# Tuning a minibinder against a bacterial cupin

The target is a bacterial cupin type-2 domain-containing protein.

Target sequence: MPQYFIDPKTLPSKEIAPGTQIRVAYGDKIMLSFVEIQPGSLVPMHSHPHEQGGVCLEGSFEFTIGGETRIVRKGEGWMIPGGVVHSARGLDGEAYVLDIFYPHREEYK

Starting minibinder: DPEAEAALEEIRRLLRELEEKIERKGRPPREVIRYAEFARKFLRRAERKDDPDLAFARFMIEQLRSVIRMA

Predicted structure:
């Protein structure tokens, strides 16, 4: 049955790195990933073929994309072409992030 | 399920490499220690399944290679 509305609290949680949890919803093409990043958490440098866009919903975190490192804060976003290496690191507080992938990622399901 | 078993064997090999590097160098970043523990937990859970998550196992392999470079 189709569901049009998403409440992340109802989605199962999956830990993808120590201190980083995701909750995902996806349609035919795109995936939404609601990410909680705990202080000091590291998602190590990696790449994937999926295009990835997103926005920081709460808090802040350190994002390294294609060799450029920035502190990303609430309201700021990113657009990462497929194949570009990136990593994410939690700072002193919790961060909450929306990532969007095309196509949806099998390893996150 | 030869692909799944091959992926798990690669994770075991990479984890041994990481742990040996940690021992040799001492004082690894906290993130490296936490990731080693995370990988051990994944392997324990995979041991209990007939059909481990191959996509996530391959993801883990890439992450471990990155963490080893950090150590």
């Amino acid at each position: 049955m189709p569901q049009y509305f998403i409440d992340p609290k109802t989605l199962p949680s999956k830990e993808i790195a120590p201190g980083t949890q995701i909750r995902v919803a996806y349609g035919d093409k795109i995936m939404l990933s609601f990410v909680e990043i705990q202080p000091g958490s590291l998602v190590p440098m990696h790449s994937h073929p999926h295009e990835q866009g997103g926005v920081c919903l709460e808090g802040s975190f350190e994002f390294t994309i294609g060799g450029e490192t920035r502190i990303v804060r609430k309201g700021e976003g990113w657009m990462i072409p497929g194949g570009v290496v990136h990593s994410a690191r939690g700072l002193d507080g919790e961060a909450y992030v929306l990532d969007i992938f095309y196509p949806h990622r099998e390893e996150y399901k | 399920d030869p692909e799944a078993e091959a992926a798990l064997e690669e994770i075991r090999r990479l984890l041994r490499e990481l742990e040996e590097k940690i021992e040799r160098k001492g004082r690894p970043p906290r993130e490296v220690i936490r990731y080693a523990e995370f990988a051990r937990k994944f392997l324990r859970r995979a041991e209990r399944k007939d059909d481990p998550d191959l996509a996530f196992a391959r993801f883990m392999i890439e992450q471990l290679r990155s963490v080893i470079r950090m150590a």

All structures and binding effects described here are computed, not measured.

## Round 1: E31I+E62Q

The binder's Glu31, on helix 2, rests against target Leu42 and forms a salt bridge with target Arg89. Its Glu62, on helix 3, touches target His46. So here's the deal with this variant: it is predicted to bind about as well as the starting design.

Ile31 keeps the leucine contact but loses the salt bridge, while Gln62 keeps the histidine contact and hydrogen-bonds to the backbone of target Ser47. Binder Phe59 and Gln63 also gain contacts, so gains and losses may cancel. The starting design remains the parent, the best design so far, on which the next swaps are made.

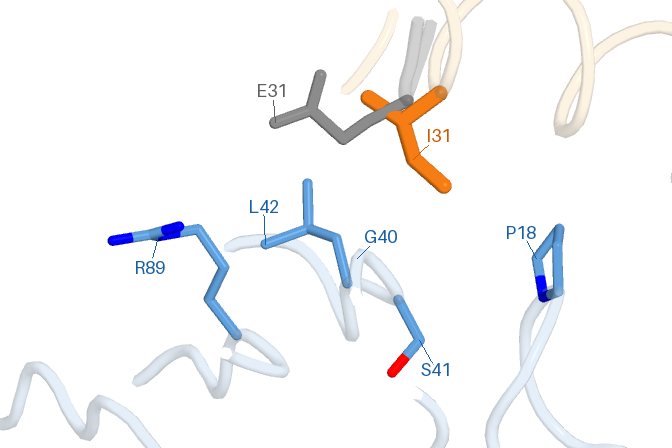
E31I, with the old side chain in gray, the new one in orange and target residues, including Leu42 and Arg89, in blue. Throughout, dashed lines are the polar contacts of just the one model drawn; the text goes by what most predictions agree on, which may be fewer bonds.

## Round 2: D53W+S66F

Asp53, in a binder loop, pairs with the charge of target Lys14, and Ser66, on helix 3, hydrogen-bonds to the backbone of target Met45. It would seem that these swaps leave predicted affinity lower.

Trp53 lies against target Lys14 and Ile16, and Phe66 against target Met45, but both polar links are gone, and binder Tyr35, Ala55 and Phe56 lose contacts. Greasy bulk is probably a poor substitute for those links, though either swap could be responsible. The parent stays.

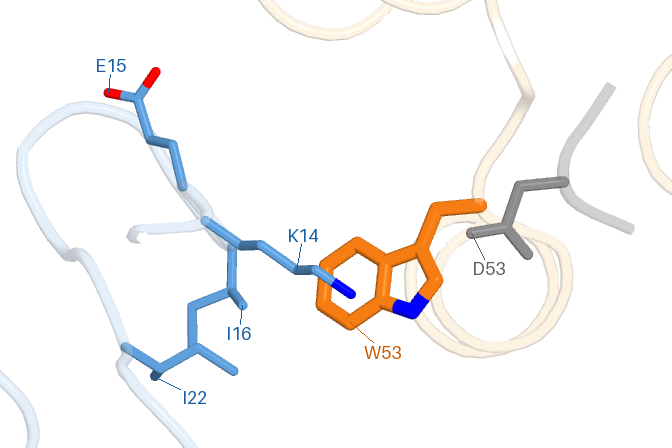
D53W beside target Lys14, Glu15, Ile16 and Ile22.

## Round 3: E5R+K21R

Glu5 and Lys21 sit on the binder's helix 1, neither in lasting contact with the target. Here's what the pair does to this binder: it keeps computed affinity about the same.

Neither arginine engages the target, which likely explains why even a charge reversal passes unnoticed. The swaps are not kept.

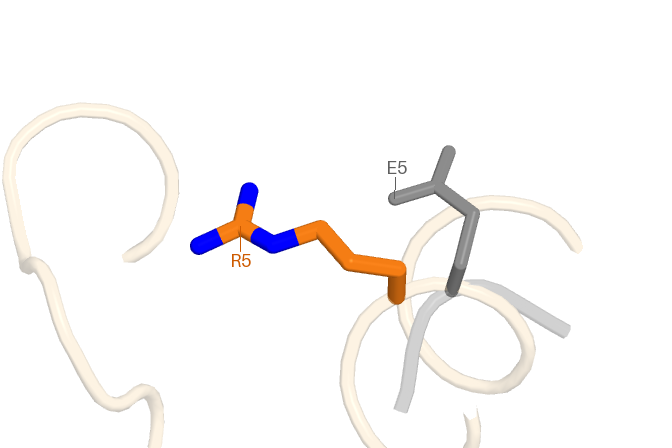
E5R, with no target residue near enough to draw.

## Round 4: R34Q+F56H

Arg34, on binder helix 2, leans on target Pro18, while Phe56, on helix 3, covers target Lys14 and Ile16. Here's the deal with this variant: it is predicted to bind far worse.

Gln34 still meets the proline, but His56 holds only the lysine. A smaller, more polar ring is plausibly a poor partner for the hydrocarbon side chain of target Ile16, although removing the arginine may also cost something. Both swaps are dropped.

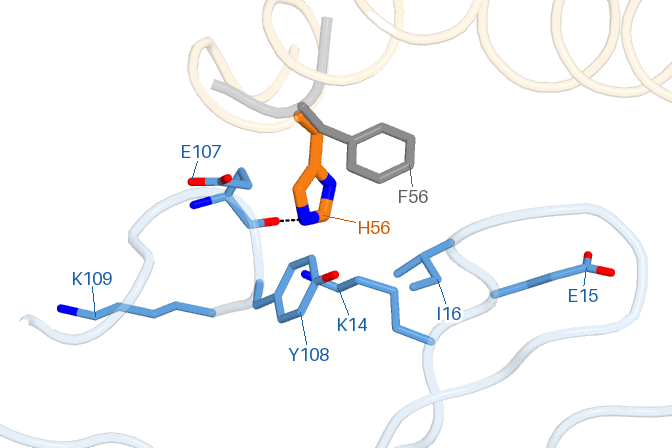
F56H among target Lys14, Ile16, Glu107 and Tyr108.

## Round 5: R34K+F56V

The same binder residues change again: Arg34, which touches target Pro18, and Phe56, which spans target Lys14 and Ile16. It would seem that this combination leaves modelled affinity far lower.

Lys34 preserves the positive charge and the proline contact. Val56 touches target Lys14 but misses Ile16, and binder Ala55 and Phe59 lose target Glu106 and Glu107, respectively. Valine is hydrophobic but short, which suggests that reach matters at position 56, though neither round changes it alone. The parent is unchanged.

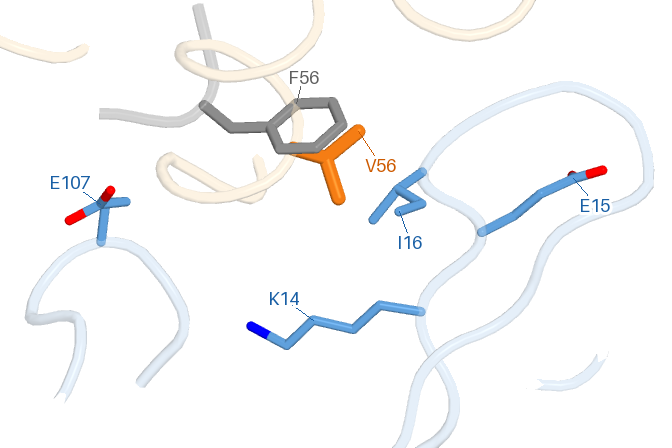
F56V near target Lys14, Glu15, Ile16 and Glu107.

## Round 6: E62Y+S66Y

On binder helix 3, Glu62 contacts target His46 and Ser66 bonds to the backbone of target Met45. Here's what two tyrosines do to this binder: they lower its predicted affinity.

Tyr62 retains the histidine and hydrogen-bonds to both the backbone and side chain of target Ser47. Tyr66 touches the methionine without the backbone bond, and binder Tyr35 loses target Ala17. Both losses also occur in round 2, hinting that a small hydroxyl suits position 66 better than a ring. Neither swap carries forward.

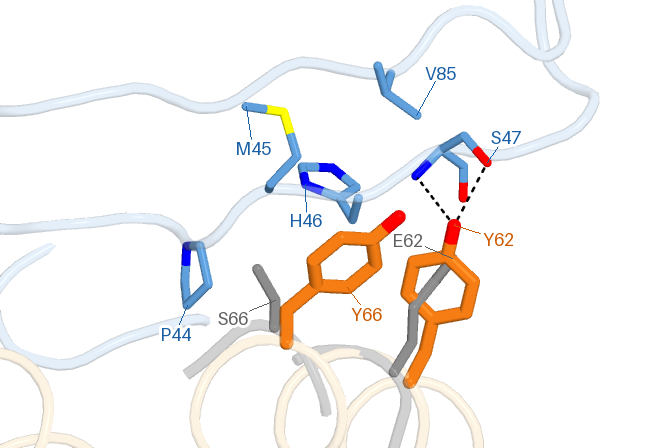
E62Y+S66Y alongside target Pro44, Met45, His46 and Ser47.

## Round 7: F38P+D53K

Phe38, on binder helix 2, lies across the target stretch from Glu15 to Pro18, and binder Asp53 forms the salt bridge to target Lys14. So here's the deal with F38P+D53K: it is expected to bind far worse.

The variant cannot be placed reliably on the target, so its contacts are unknown. Chemistry offers two possible causes: proline removes a broad ring and tends to break helices, and Lys53 puts a positive charge where it could repel target Lys14. The parent stands.

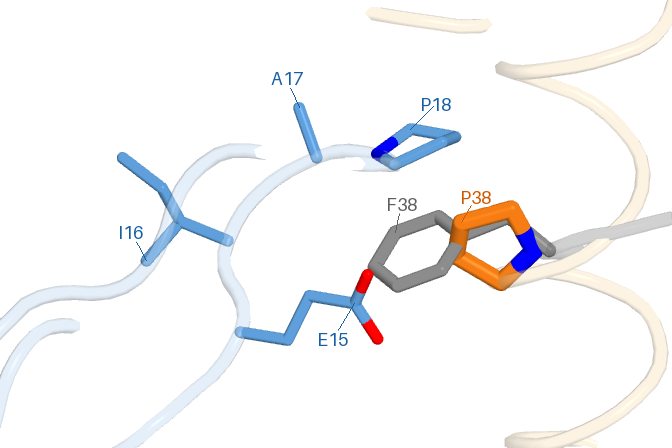
F38P laid onto the parent's pose, with target Glu15, Ile16, Ala17 and Pro18.

## Round 8: Y35L+D53G

Tyr35, on binder helix 2, touches target Ala17, Pro18 and Pro44, while the loop's Asp53 pairs with target Lys14. These swaps would seem to leave predicted affinity lower.

Leu35 reaches only target Pro18, and Gly53 makes no stable contact. New contacts from binder Phe59 and Gln63 evidently do not compensate. Aromatic faces stack well against proline, so the lost ring may matter, as may the lost salt bridge or a floppier loop. The variant is set aside.

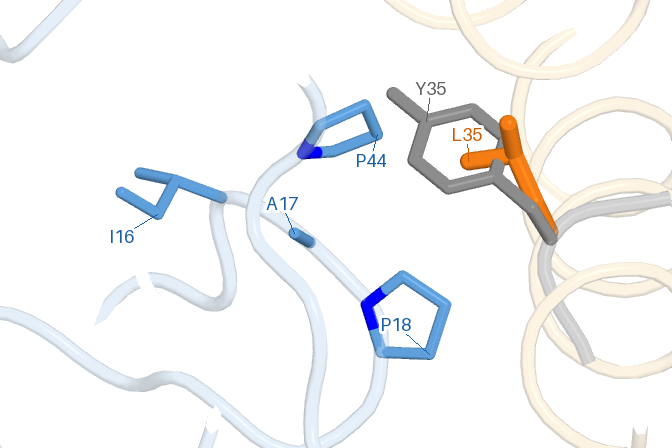
Y35L with target Ile16, Ala17, Pro18 and Pro44.

## Round 9: F38Y+Q63L

Binder Phe38 covers target Glu15 through Pro18, and Gln63, on helix 3, meets target Pro44. Here's what this pair does: it leaves computed affinity roughly unchanged.

Tyr38 hydrogen-bonds to the backbone of target Glu15 and Ile16 but no longer nestles against Ile16. Leu63 touches target Pro44 and His46, and binder Phe59 also reaches that histidine. New hydrogen bonds often just replace bonds to water, which may be why no net gain appears. The parent stays.

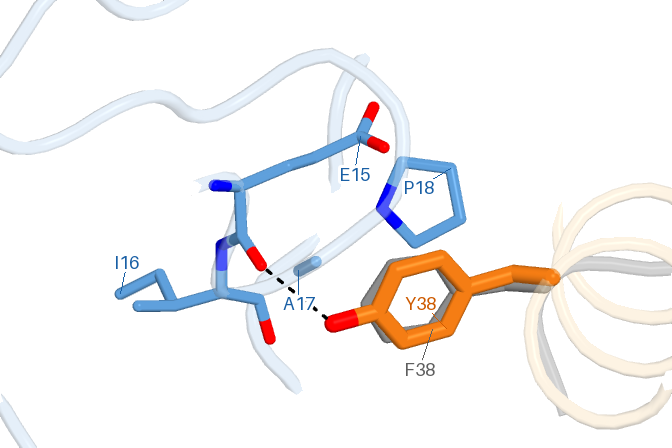
F38Y against the target stretch from Glu15 to Pro18.

## Round 10: F56Y+E62N

Binder Phe56 sits against target Lys14 and Ile16, and binder Glu62 against target His46. The deal with this variant is that it is predicted to bind worse.

Tyr56 keeps the lysine and bonds to the backbone of target Glu15, but gives up the isoleucine, as histidine and valine do at this position. The shorter Asn62 has no lasting hold on the target. Either loss could explain the drop, and neither swap is kept.

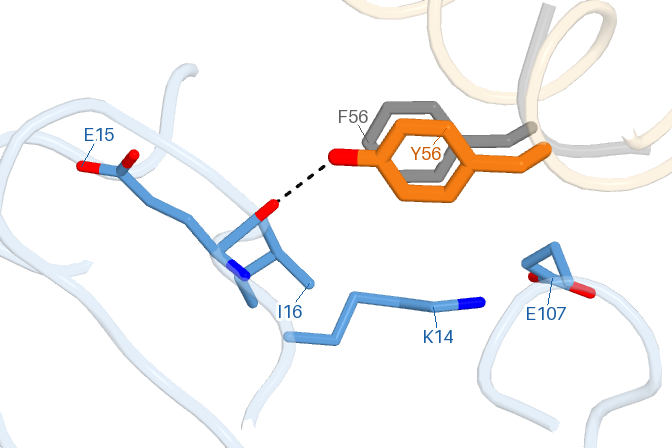
F56Y beside target Lys14, Glu15, Ile16 and Glu107.

## Round 11: F38W+E62Q

In the parent, Phe38 lies along target Glu15 through Pro18, and Glu62 touches target His46. It would seem that F38W+E62Q leaves predicted affinity higher.

Trp38 covers the same stretch, Ile16 included, and Gln62 trades the histidine contact for a backbone bond to target Ser47. Binder Tyr35 loses target Ala17 but bonds to the backbone of target Leu42. Binder Lys41 gains a salt bridge to target Glu15, and binder Ser66 meets target Pro44.

The larger ring plausibly buries more of the target's strand. E62Q brings no net gain in round 1, which points toward the tryptophan, but E31I could mask a benefit there. This variant becomes the parent.

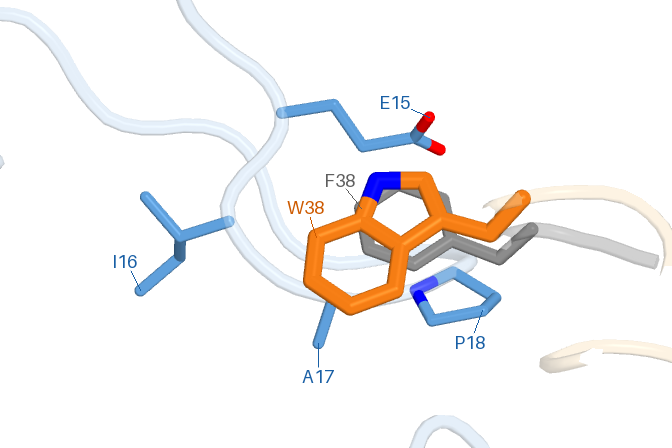
F38W with target Glu15, Ile16, Ala17 and Pro18.

## Round 12: Y35W+P52A

Binder Tyr35 now touches target Pro18 and Pro44 and bonds to the backbone of target Leu42. Pro52, in a binder loop, has no regular partner on the target. Here's what these swaps do to the binder: they raise its modelled affinity.

Trp35 keeps the tyrosine's interactions and also presses against target Ala17 and Leu42, while Ala52 stays out of contact. Binder Arg34 gains a hydrogen bond to the backbone of target Pro39, and binder Trp38 gains one to target Glu15. Binder Lys41 loses its salt bridge, and binder Phe59 exchanges target Ile16 for His46.

Tryptophan's broad indole ring seems well suited to bridging two target segments while still donating a hydrogen bond, though an effect of Ala52 on the loop cannot be excluded. Both swaps join the parent.

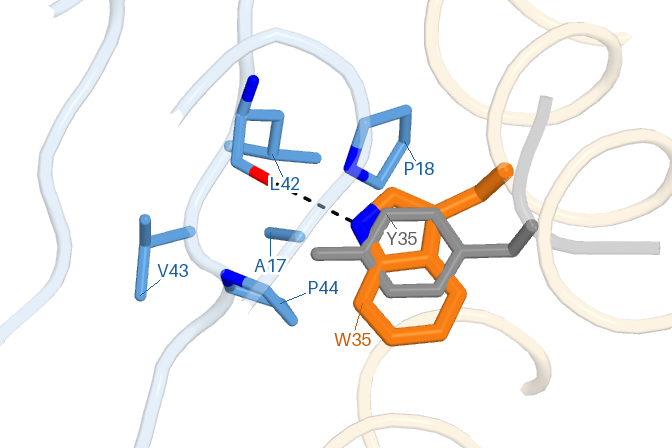
Y35W among target Ala17, Pro18, Leu42, Val43 and Pro44.

## Round 13: R27K+F42Q

Neither Arg27, in a binder loop, nor Phe42, on helix 2, consistently touches the target. So here's the deal with this variant: it is predicted to bind worse.

Lys27 stays clear of the target, Gln42 only grazes target Glu15, and binder Trp35 loses target Ala17. These contacts explain little; perhaps Phe42 supports the binder's interface side chains. The round 12 parent stays.

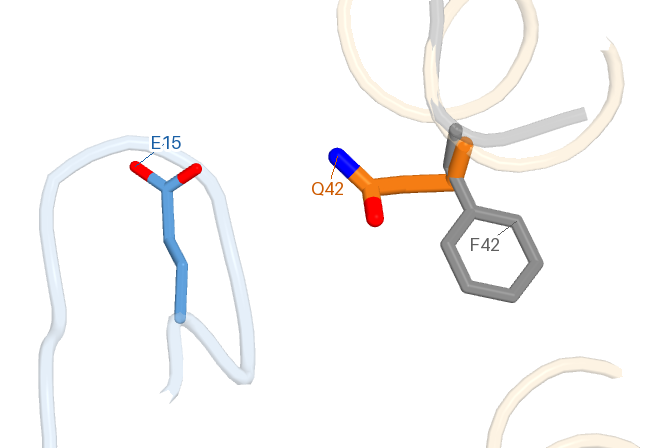
F42Q near target Glu15.

## Round 14: W35L+F56D

Binder Trp35 spans target Ala17, Pro18, Leu42 and Pro44, bonding to the leucine's backbone, while binder Phe56 covers target Lys14 and Ile16. It would seem that this pair leaves expected affinity far lower.

No trustworthy bound arrangement emerges, so there are no new contacts to read. Leucine cannot supply the indole's hydrogen bond, and aspartate would bring a charge beside greasy target Ile16. Removing both rings probably strips away much of the hydrophobic interface. The swaps are discarded.

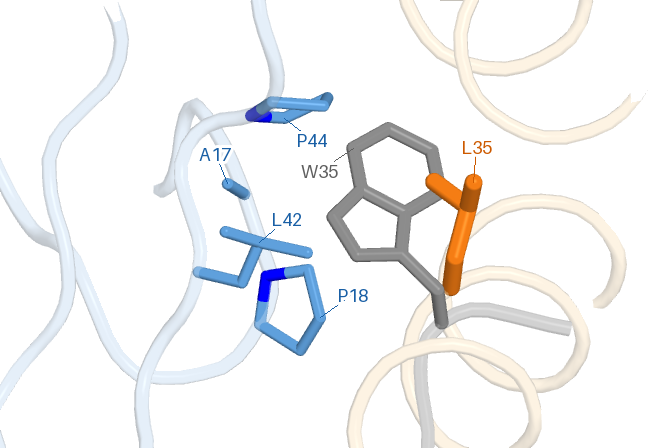
W35L laid onto the parent's pose, with target Ala17, Pro18, Leu42 and Pro44.

## Round 15: E20R+P28V

The binder's Glu20, on helix 1, and Pro28, in a loop, make no sustained contact with the target. Here's what E20R+P28V does: it keeps predicted affinity about where it was.

Arg20 and Val28 find no target partners either, so these positions probably contribute little to the interface. The parent is retained.

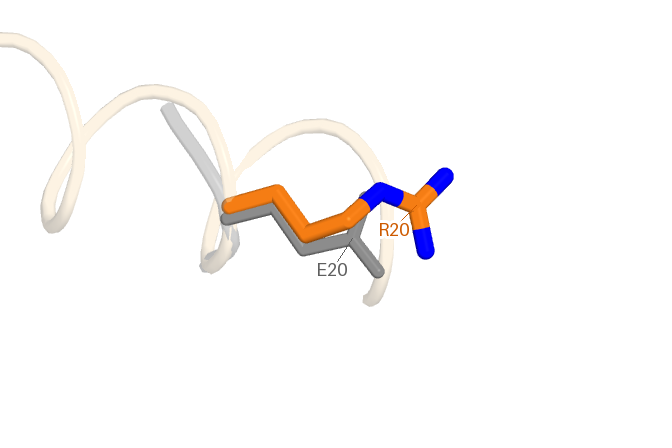
E20R, with no target residue within drawing distance.

## Round 16: R45K+R48E

Arg45 and Arg48 lie late in binder helix 2, and neither holds on to the target. Here's the deal with this variant: it is computed to bind about the same.

Lys45 and Glu48 remain unengaged, suggesting that this end of the helix tolerates a change of charge. Neither swap is adopted.

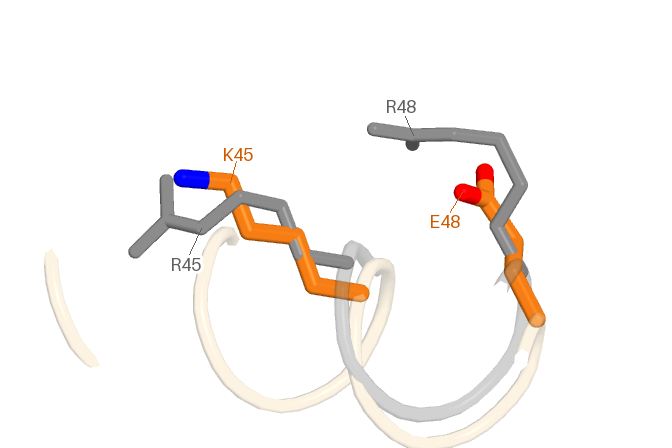
R45K+R48E, with no target residue close enough to show.

## The best design and what this target wants

The best design is the round 12 parent, carrying Y35W+F38W+P52A+E62Q. It is predicted to bind far better than the start, and its interface is modelled with confidence.

Final sequence: DPEAEAALEEIRRLLRELEEKIERKGRPPREVIRWAEWARKFLRRAERKDDADLAFARFMIQQLRSVIRMA

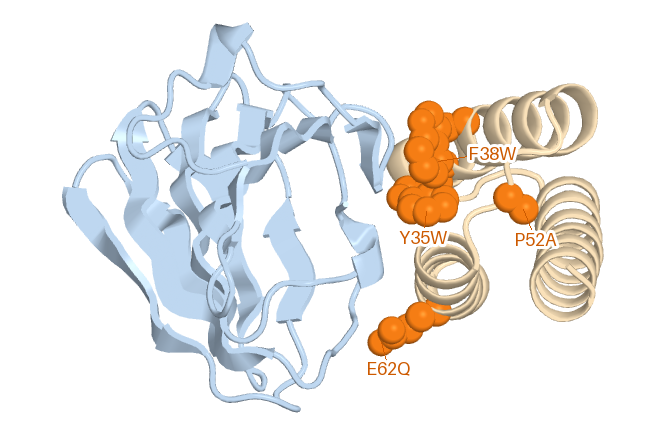
The whole final complex, with the target in pale blue, the binder in pale orange and side chains that differ from the start as orange spheres.

The predictions favor broad aromatic side chains on binder helices 2 and 3, although paired swaps make each single-position lesson an inference. Tryptophan suits binder position 35, between target Pro18 and Pro44, and position 38, along target Glu15 through Pro18. Phenylalanine is favored at position 56, where no tested replacement is seen to keep hold of target Ile16.

Around those rings, the favored binder residues are polar: Asp53 for the charge of target Lys14, a small Ser66 for the backbone of target Met45, and Gln62 for target His46 and the Ser47 backbone. Binder Ala55 and Phe59 meet the target's Glu106 to Tyr108 helix, and binder Val67 and Met70 meet target Pro44 and Leu42, respectively, but these binder positions go untested.

The predictions argue against shrinking the interface rings or making position 56 polar, putting proline in helix 2, giving up Asp53, or crowding position 66 with an aromatic. Changing charges away from the interface brings no predicted gain, and even residues without target contacts, such as binder Phe42, deserve care.